# Substitutions in a nanobody against a YCII-related protein

The target is a YCII-related domain-containing protein from Myxococcota.

Target sequence: MMHIFECHLVAGSDPSTLLSEEALRETQAQVMTPDEARAVGFGKFSEPKDGGEVRLVAVAMRDAQWIHRVMERSPIVTSYKVHEVG

Starting nanobody, numbered sequentially along the chain: DVQLVESGGGLVQPGGSLRLSCAASGFTFSDYFMGWFRQAPGKEREFIGAINNEGEIIYYADSEQGRFTISRDNSKNTLYLQMNSLRPEDTAVYYCAKLRPGRESQSGNPTEIYWGQGTLVTVSS

Here is the predicted structure of the unmutated complex.
């Protein structure tokens, strides 16, 4: 089972800072733009508002709690939503 | 009513320093992430950085890292922006912003940003 985190980011922030290199290595998370997510068949997410950006973060269920903690603490995340896939 | 009142702006020489304050009222300040933005004449509003509700995690936009420092004092309901080594291109109206609450994790919708009135910073000889 996979979890997809729909993350909304402050306009003008750098989305590449959303997850540290350590987090990416430890969780094997896949960070996707909206176009990349649609290309792999995931299109159920809200469009960005106010010039912000959206990233879809796919991760195995066992690593989802780590991603929750990152998103809850990140100053550039304005909101996030979790989709269970699988 | 939510109120954000910026102060500390003014005229400063290039290379100088300035400390901006944002006094917050009408909400529980310590529950919210806060940010700074600026808007130079004829330009779009630019993100400077944001700080989480406890003040432990701070994000700075790349162009501002090293010269600007964001901090907060939750006991005084005040957000700060320390600006050093100021340059003429830093001339702008600086805005305090109320961002999302720290406890809101799975809303799915971006939190509406509430803006202050702004304080003008002019960097000129």
């Amino acid at each position: 089972m996979m979890h997809i985190f729909e993350c909304h980011l402050v306009a003008g922030s750098d989305p590449s800072t959303l997850l540290s290199e350590e987090a990416l290595r430890e969780t094997q998370a896949q960070v996707m733009t909206p176009d990349e997510a649609r290309a792999v068949g995931f299109g159920k997410f809200s469009e960005p508002k106010d010039g912000g950006e959206v990233r879809l973060v796919a991760v195995a269920m066992r690593d989802a709690q780590w991603i929750h903690r990152v998103m809850e603490r990140s100053p550039i995340v304005t909101s996030y939503k979790v989709h269970e896939v699988g | 009513d939510v109120q954000l009142v910026e102060s500390g702006g003014g005229l400063v020489q290039p290379g100088g320093s300035l400390r901006l304050s944002c006094a917050a009222s009408g909400f529980t300040f310590s529950d919210y992430f806060m940010g700074w933005f600026r808007q130079a004449p004829g330009k779009e509003r630019e993100f400077i950085g944001a700080i989480n509700n406890e003040g432990e995690i701070i994000y700075y936009a790349d162009s501002e890292q090293g010269r600007f420092t964001i901090s907060r004092d939750n006991s005084k309901n005040t957000l700060y922006l320390q600006m050093n080594s100021l340059r003429p291109e830093d001339t702008a109206v600086y805005y305090c912003a109320k961002l999302r609450p720290g406890r809101e994790s799975q809303s799915g919708n971006p939190t509406e940003i509430y803006w202050g009135q702004g304080t003008l910073v002019t960097v000129s000889s």

All structures and effects on binding described here are computed predictions, not measurements.

1. The starting design is the first reference. F33W/S105V alters its CDR1 residue F33, which rests against target R73, S74 and P75, and its CDR3 residue S105, which meets target Y80. Predicted binding is far weaker, and neither substitution is kept. The variant cannot be placed reliably on the target. Tryptophan may be too bulky here, but its effect cannot be separated from valine's.

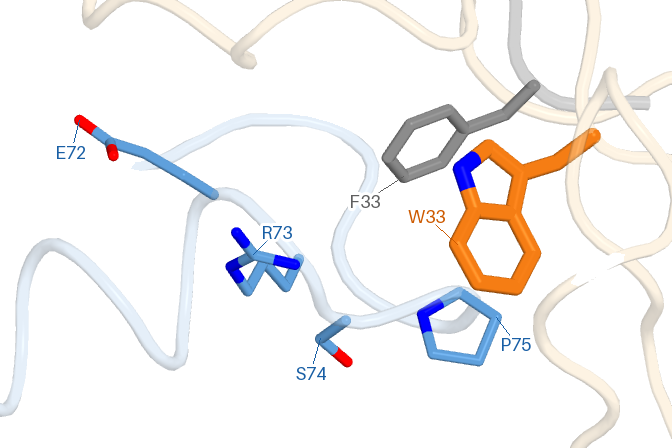
F33W near target E72, R73, S74 and P75, with the old side chain gray, the new one orange and target residues blue. In every panel, a dashed line is a polar contact in that particular model; only those that persist from model to model count as bonds in the text.

2. F33H puts a smaller, polar ring in place of the phenylalanine against target R73, S74 and P75. The variant scores above the reference and replaces it. H33 still touches R73 and P75 and adds a hydrogen bond to the target's E72 backbone. Elsewhere, binder N52 meets P75, binder E54 forms a salt bridge with R73, and binder R100 bonds to the S74 backbone, so the benefit may be spread across these contacts.

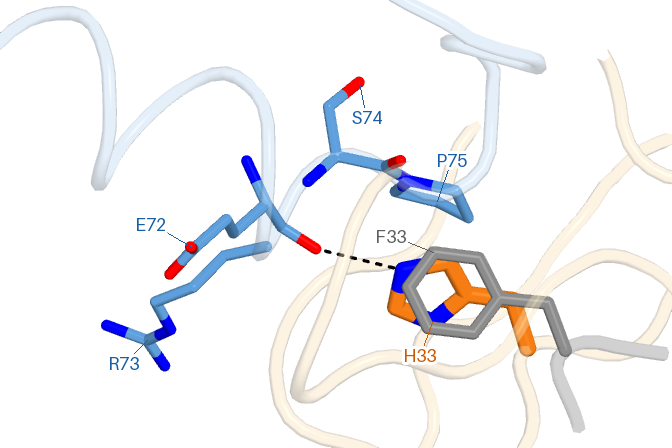
F33H beside target E72, R73, S74 and P75.

3. H33E/T111S changes the histidine bonded to the target's E72 backbone and a CDR3 threonine that grazes target T78. The pair is predicted to destabilize the complex greatly and is dropped. No reliable binding geometry emerges. Charged glutamate cannot donate a hydrogen bond to a backbone carbonyl, a plausible cause, although T111S may contribute.

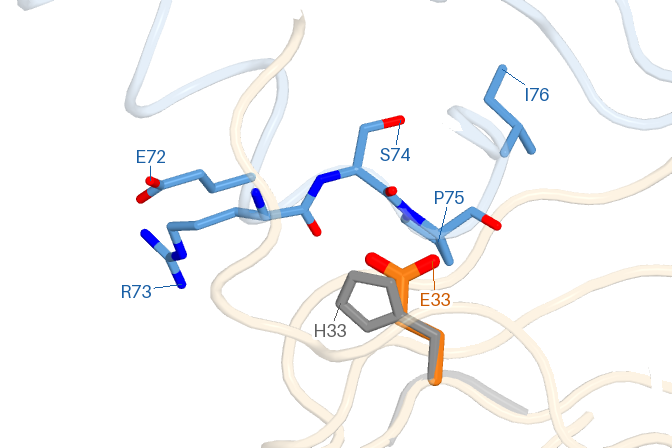
H33E laid onto the reference pose, with target E72 through I76.

4. E56L removes a CDR2 glutamate that forms a salt bridge with target R73. Predicted binding is essentially unchanged, and E56 stays. Leucine only brushes the arginine. This salt bridge appears dispensable, perhaps because binder E54 also offers R73 a negative charge.

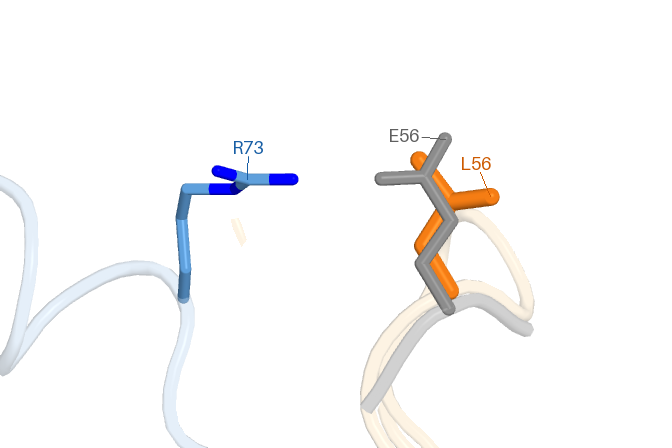
E56L next to target R73.

5. H33Y exchanges the histidine contacting target E72, R73 and P75 for tyrosine. The variant scores far below the reference, so H33 remains. There is no trustworthy model of its contacts. Since phenylalanine fits at this position, tyrosine's additional hydroxyl may lack room or a bonding partner.

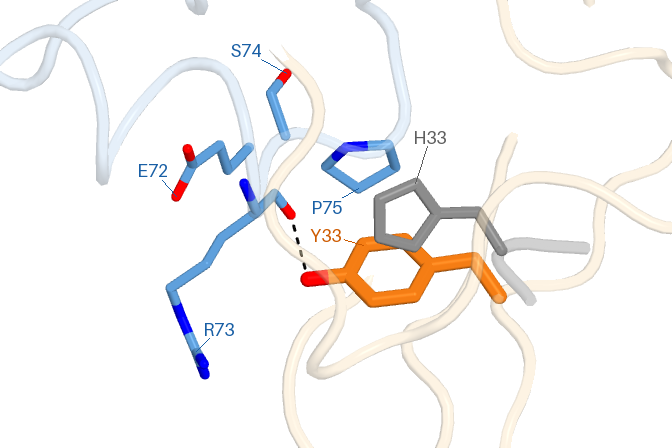
H33Y with target E72, R73, S74 and P75.

6. Y59N/G102Y alters CDR2 and CDR3. Binder Y59 lies against target S13, D14, T17 and I76 and bonds to the D14 backbone, while binder G102 grazes target E72. Predicted binding is stronger, and both substitutions enter the reference. N59 hydrogen-bonds to the side chain and backbone of target T17 and contacts P75 and I76, whereas Y102 hardly reaches E72. The short amide seems well matched to threonine, though this variant alone cannot assign the credit.

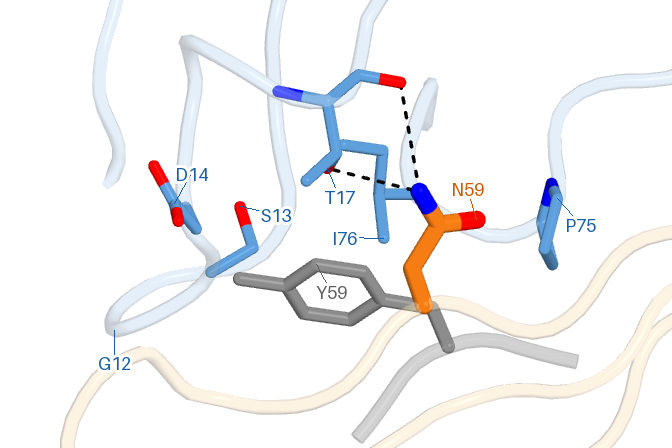
Y59N among target G12, S13, D14, T17, P75 and I76.

7. S105T/Q106K changes neighboring CDR3 residues that both lean on target Y80. The variant scores level with the reference and is not adopted. Both new residues still meet Y80, and T105 adds contact with target S79 and a main-chain hydrogen bond to the Y80 backbone. Extra contacts in a model need not bring stronger predicted binding.

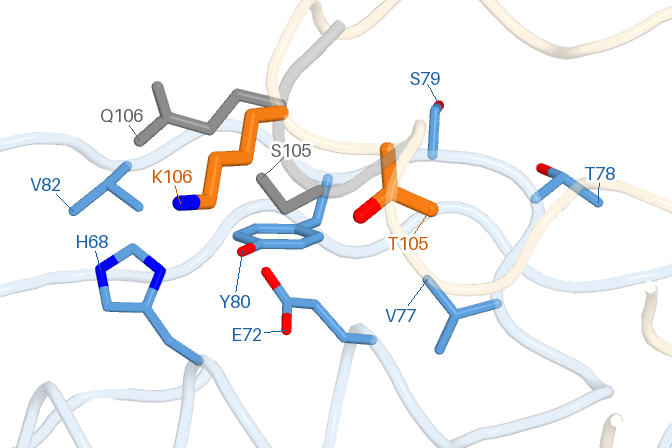
S105T/Q106K with target H68, E72, V77 through Y80, and V82.

8. H33I/P110S replaces the histidine against target E72, R73 and P75, along with a CDR3 proline that skims target T78 and S79. Predicted binding is much weaker, and the reference stands. I33 retains only P75, S110 makes no lasting contact, and binder N52 loses P75. Losing the ring and its hydrogen bond may be costly, as may loosening the loop by removing proline.

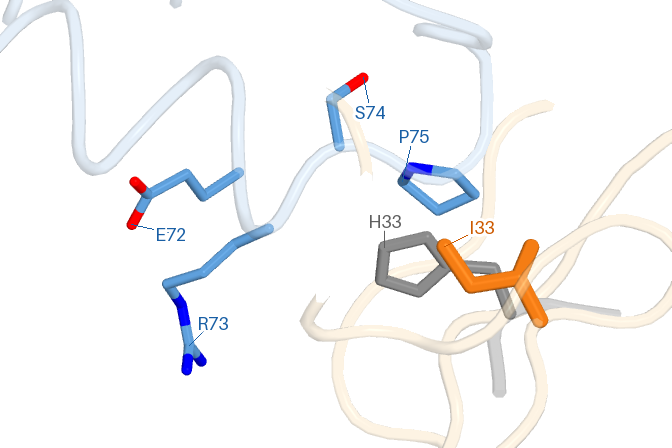
H33I beside target E72, R73, S74 and P75.

9. Q106I/T111H alters the glutamine resting on target Y80 and the threonine at the edge of target T78. Predicted stability is about the same, and neither substitution is retained. I106 reaches target H68 as well as Y80, while H111 remains marginal. Both binder positions seem to tolerate quite different chemistry.

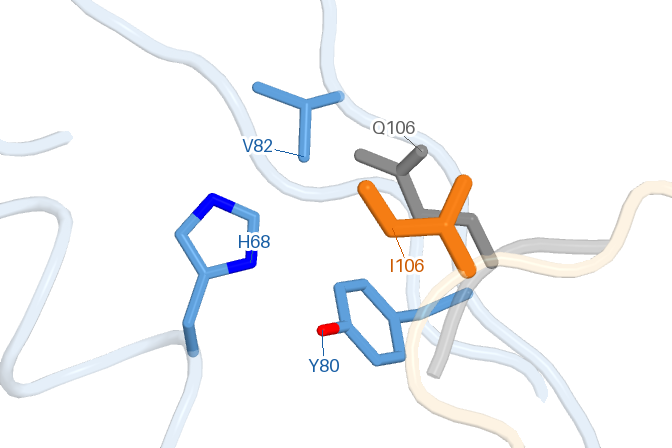
Q106I near target H68, Y80 and V82.

10. N52F/R100W introduces aromatic rings in CDR2 and CDR3. Binder N52 bonds to the target's R73 backbone and touches P75. Binder R100 bonds to the backbone of target M71, E72, S74 and V77 and lies against E72 and T78. The variant scores far below the reference and is discarded. Its placement on the target is uncertain. Tryptophan cannot reproduce arginine's fan of hydrogen bonds, a likely cost, but N52F also removes a polar group.

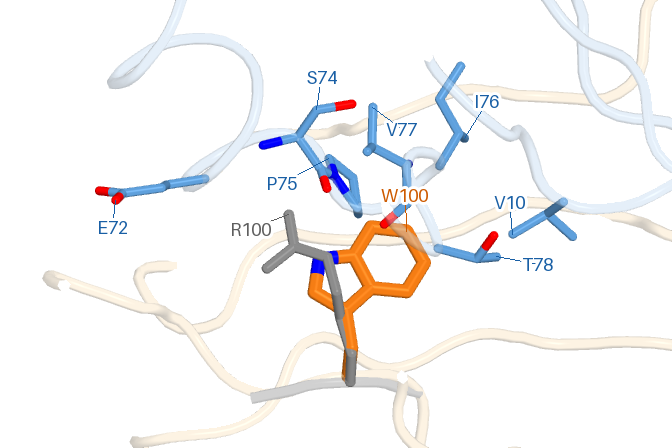
R100W laid onto the reference pose, with target V10, E72 and S74 through T78.

11. N59Y restores tyrosine where asparagine bonds to target T17 and touches P75 and I76. The substitution is predicted to destabilize the complex, so N59 stays. Tyrosine keeps the packing and the bond to the T17 backbone but loses the bond to its side chain. Because binder Y102 is unchanged, this comparison isolates a benefit of asparagine, probably its pairing with the threonine hydroxyl.

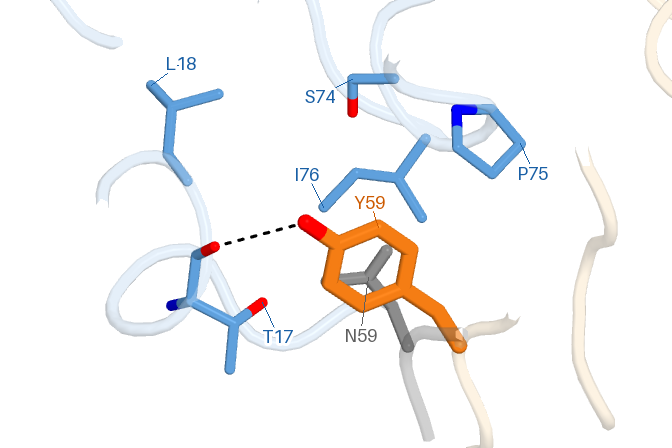
N59Y with target T17, L18, S74, P75 and I76.

12. H33F returns phenylalanine to the position that bonds to the target's E72 backbone and meets R73 and P75. Predicted binding hardly changes, and H33 is retained. F33 lies against target R73, S74 and P75 without the hydrogen bond. Histidine's advantage in variant 2 therefore seems to depend on the surrounding sequence, and a compact flat ring may matter more than the bond.

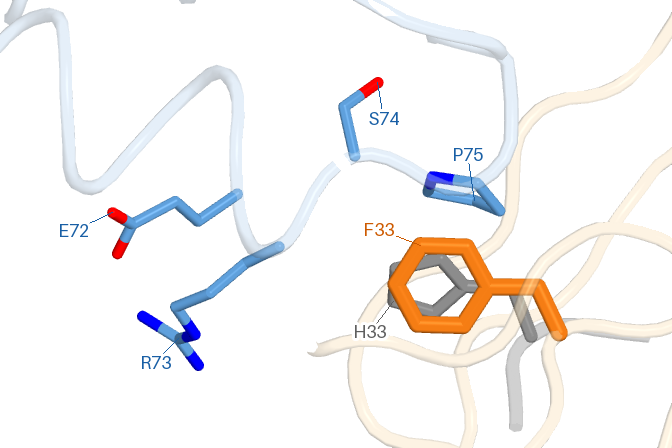
H33F against target E72, R73, S74 and P75.

13. N109S shortens a CDR3 residue that only brushes target S79. The variant ties with the reference, which keeps N109. Serine makes the same glancing contact, suggesting that this side chain contributes little to the interface.

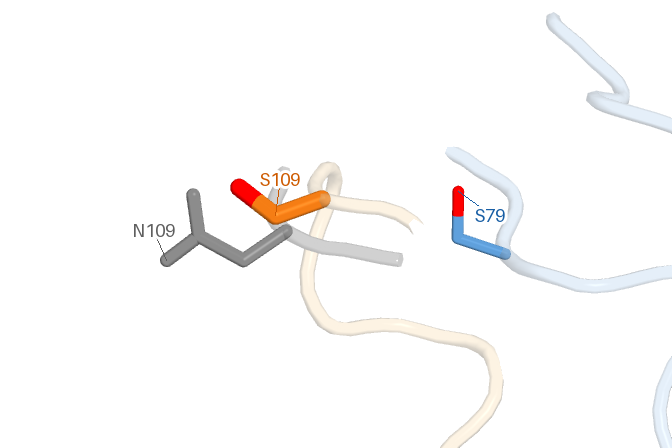
N109S next to target S79.

14. S105T/Q106R changes the binder's serine and glutamine beside target Y80. The pair has no appreciable effect on predicted stability and is not carried forward. Neither new residue holds a persistent contact with the target, which suggests that their packing against Y80 is expendable.

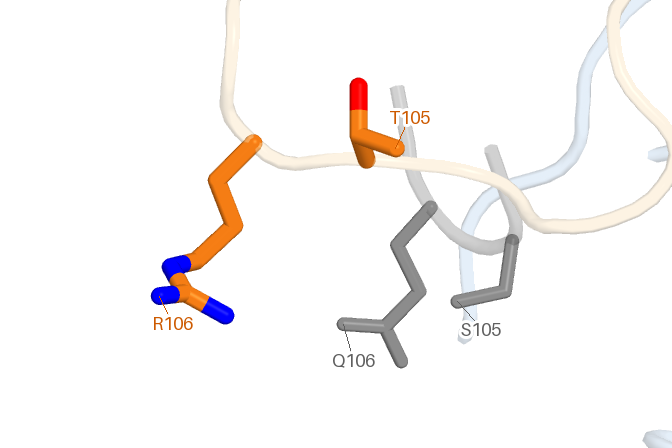
S105T/Q106R with the old binder laid onto the new pose and no target residue close enough to draw.

15. N52D/S105T replaces the asparagine that bonds to the target's R73 backbone and touches P75, together with the serine on target Y80. Predicted binding is weaker, and both substitutions are dropped. D52 keeps P75 but trades the backbone bond for a salt bridge with R73, while T105 meets target E72 and Y80. Since variants 7 and 14 tolerate S105T, the likelier cause is loss of the amide's hydrogen-bond donor.

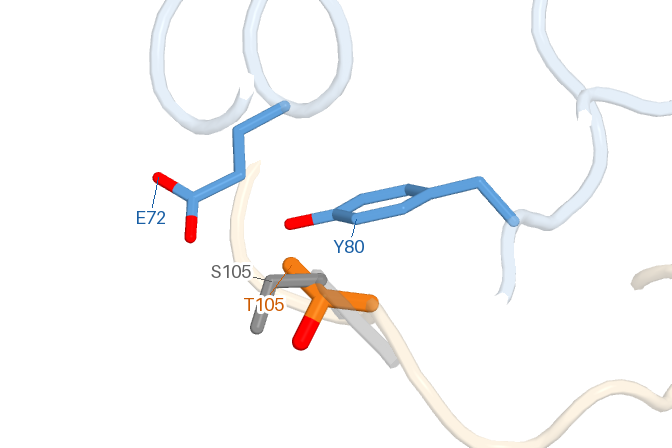
S105T near target E72 and Y80.

16. N52L/Q106R substitutes the same asparagine at target R73 and P75, and the glutamine at target Y80. This variant scores far below the reference and is set aside. R106 gains hydrogen bonds to target H68 and Y80 and a salt bridge with E72. L52, however, merely rests on R73, and binder H33 loses both its E72 backbone bond and its R73 contact. Disruption around binder positions 33 and 52 probably outweighs anything the arginine adds.

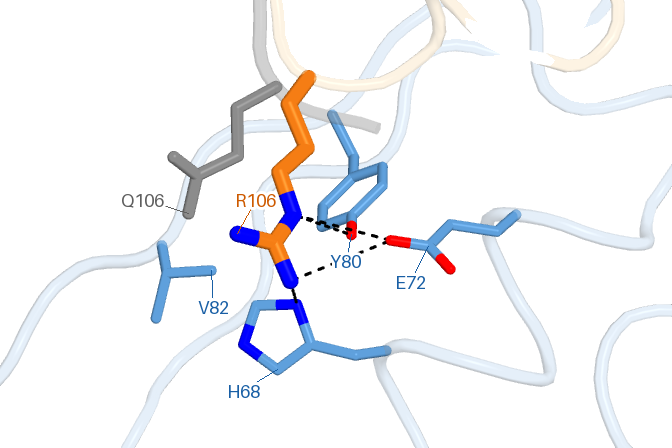
Q106R among target H68, E72, Y80 and V82.

17. I51L/Y102H alters residues in faint contact with target P75 and E72, respectively. Together they are predicted to destabilize the complex, leaving the reference unchanged. The new side chains make the same faint contacts, so the interface offers no clear explanation.

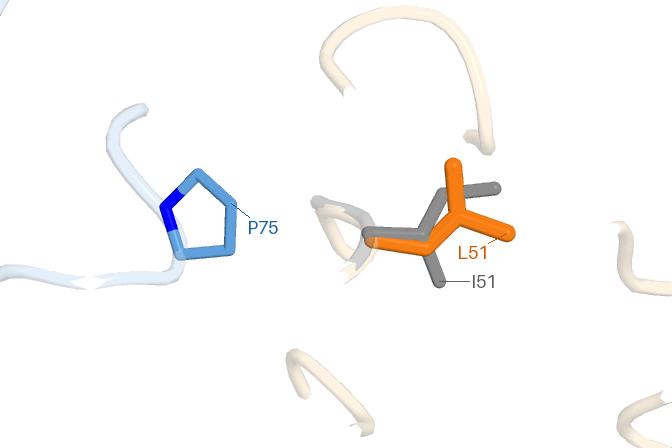
I51L beside target P75.

18. E56D/Y102G shortens the acid paired with target R73 and removes the ring that grazes target E72. Predicted binding is stronger, and the variant becomes the reference. D56 preserves the salt bridge, G102 remains marginal, and binder framework residue F47 gains contact with target I76. The nanobody may settle a little differently, but neither substitution can be credited alone.

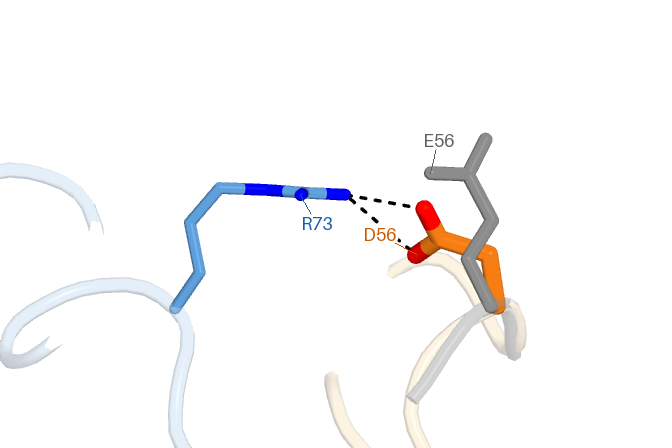
E56D next to target R73.

19. D56L/I57Y replaces the aspartate paired with target R73 and the adjacent isoleucine, which covers target R73 and P75. The variant scores below the reference and is not kept. L56 has no lasting contact and Y57 meets only R73, although binder N52 gains a bond to the R73 backbone. Leucine at 56 is neutral in variant 4, which points toward the lost P75 contact, but removing aspartate may also matter.

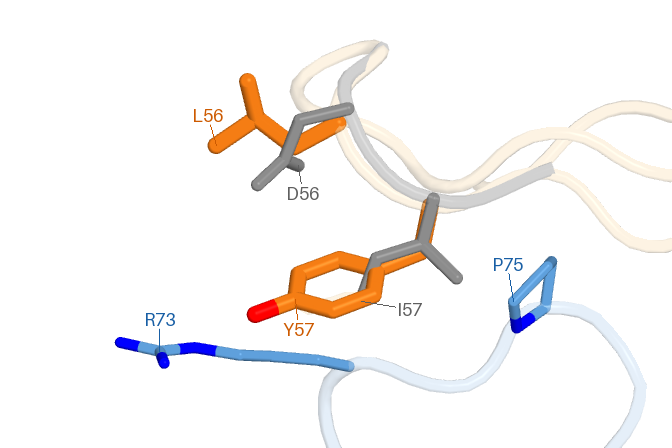
D56L/I57Y with target R73 and P75.

The best design overall is variant 18, which differs from the start by F33H/E56D/Y59N. Its predicted binding is far stronger than that of the starting nanobody, and its interface is modelled with moderate confidence.

Final sequence: DVQLVESGGGLVQPGGSLRLSCAASGFTFSDYHMGWFRQAPGKEREFIGAINNEGDIINYADSEQGRFTISRDNSKNTLYLQMNSLRPEDTAVYYCAKLRPGRESQSGNPTEIYWGQGTLVTVSS

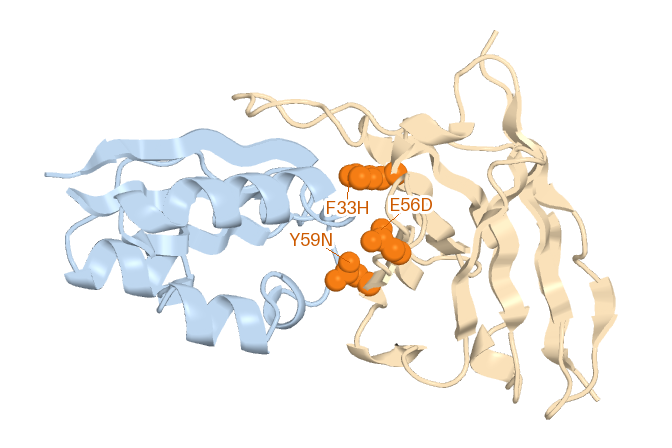
The final complex, with the target pale blue, the binder pale orange and side chains that differ from the start shown as orange spheres.

The predictions favor a binder that fits closely around target M71 through V77 and supplies hydrogen-bond donors to its backbone. Binder R100 provides much of that bonding, although its contribution is not tested alone. Binder position 33 suits a compact ring, histidine or, in some backgrounds, phenylalanine. Asparagine is favored at 59, where it bonds to target T17, and appears preferable at 52, beside target R73 and P75. Binder I57 covers P75, and acids at 54 and 56 pair with R73, though the salt bridge from E56 seems dispensable. Framework F37 and F47, which are never varied, add nonpolar contact around target V10.

The predictions disfavor tyrosine at binder position 33. With less certainty, because the substitutions come in pairs, they also argue against tryptophan, glutamate or isoleucine there, hydrophobic or acidic residues at 52, and large aromatics at 57 or 100. Binder positions 105, 106, 109 and 111 accept some changes without predicted gain, so extra contacts near target Y80 are unlikely to repay any disturbance around R73 and P75.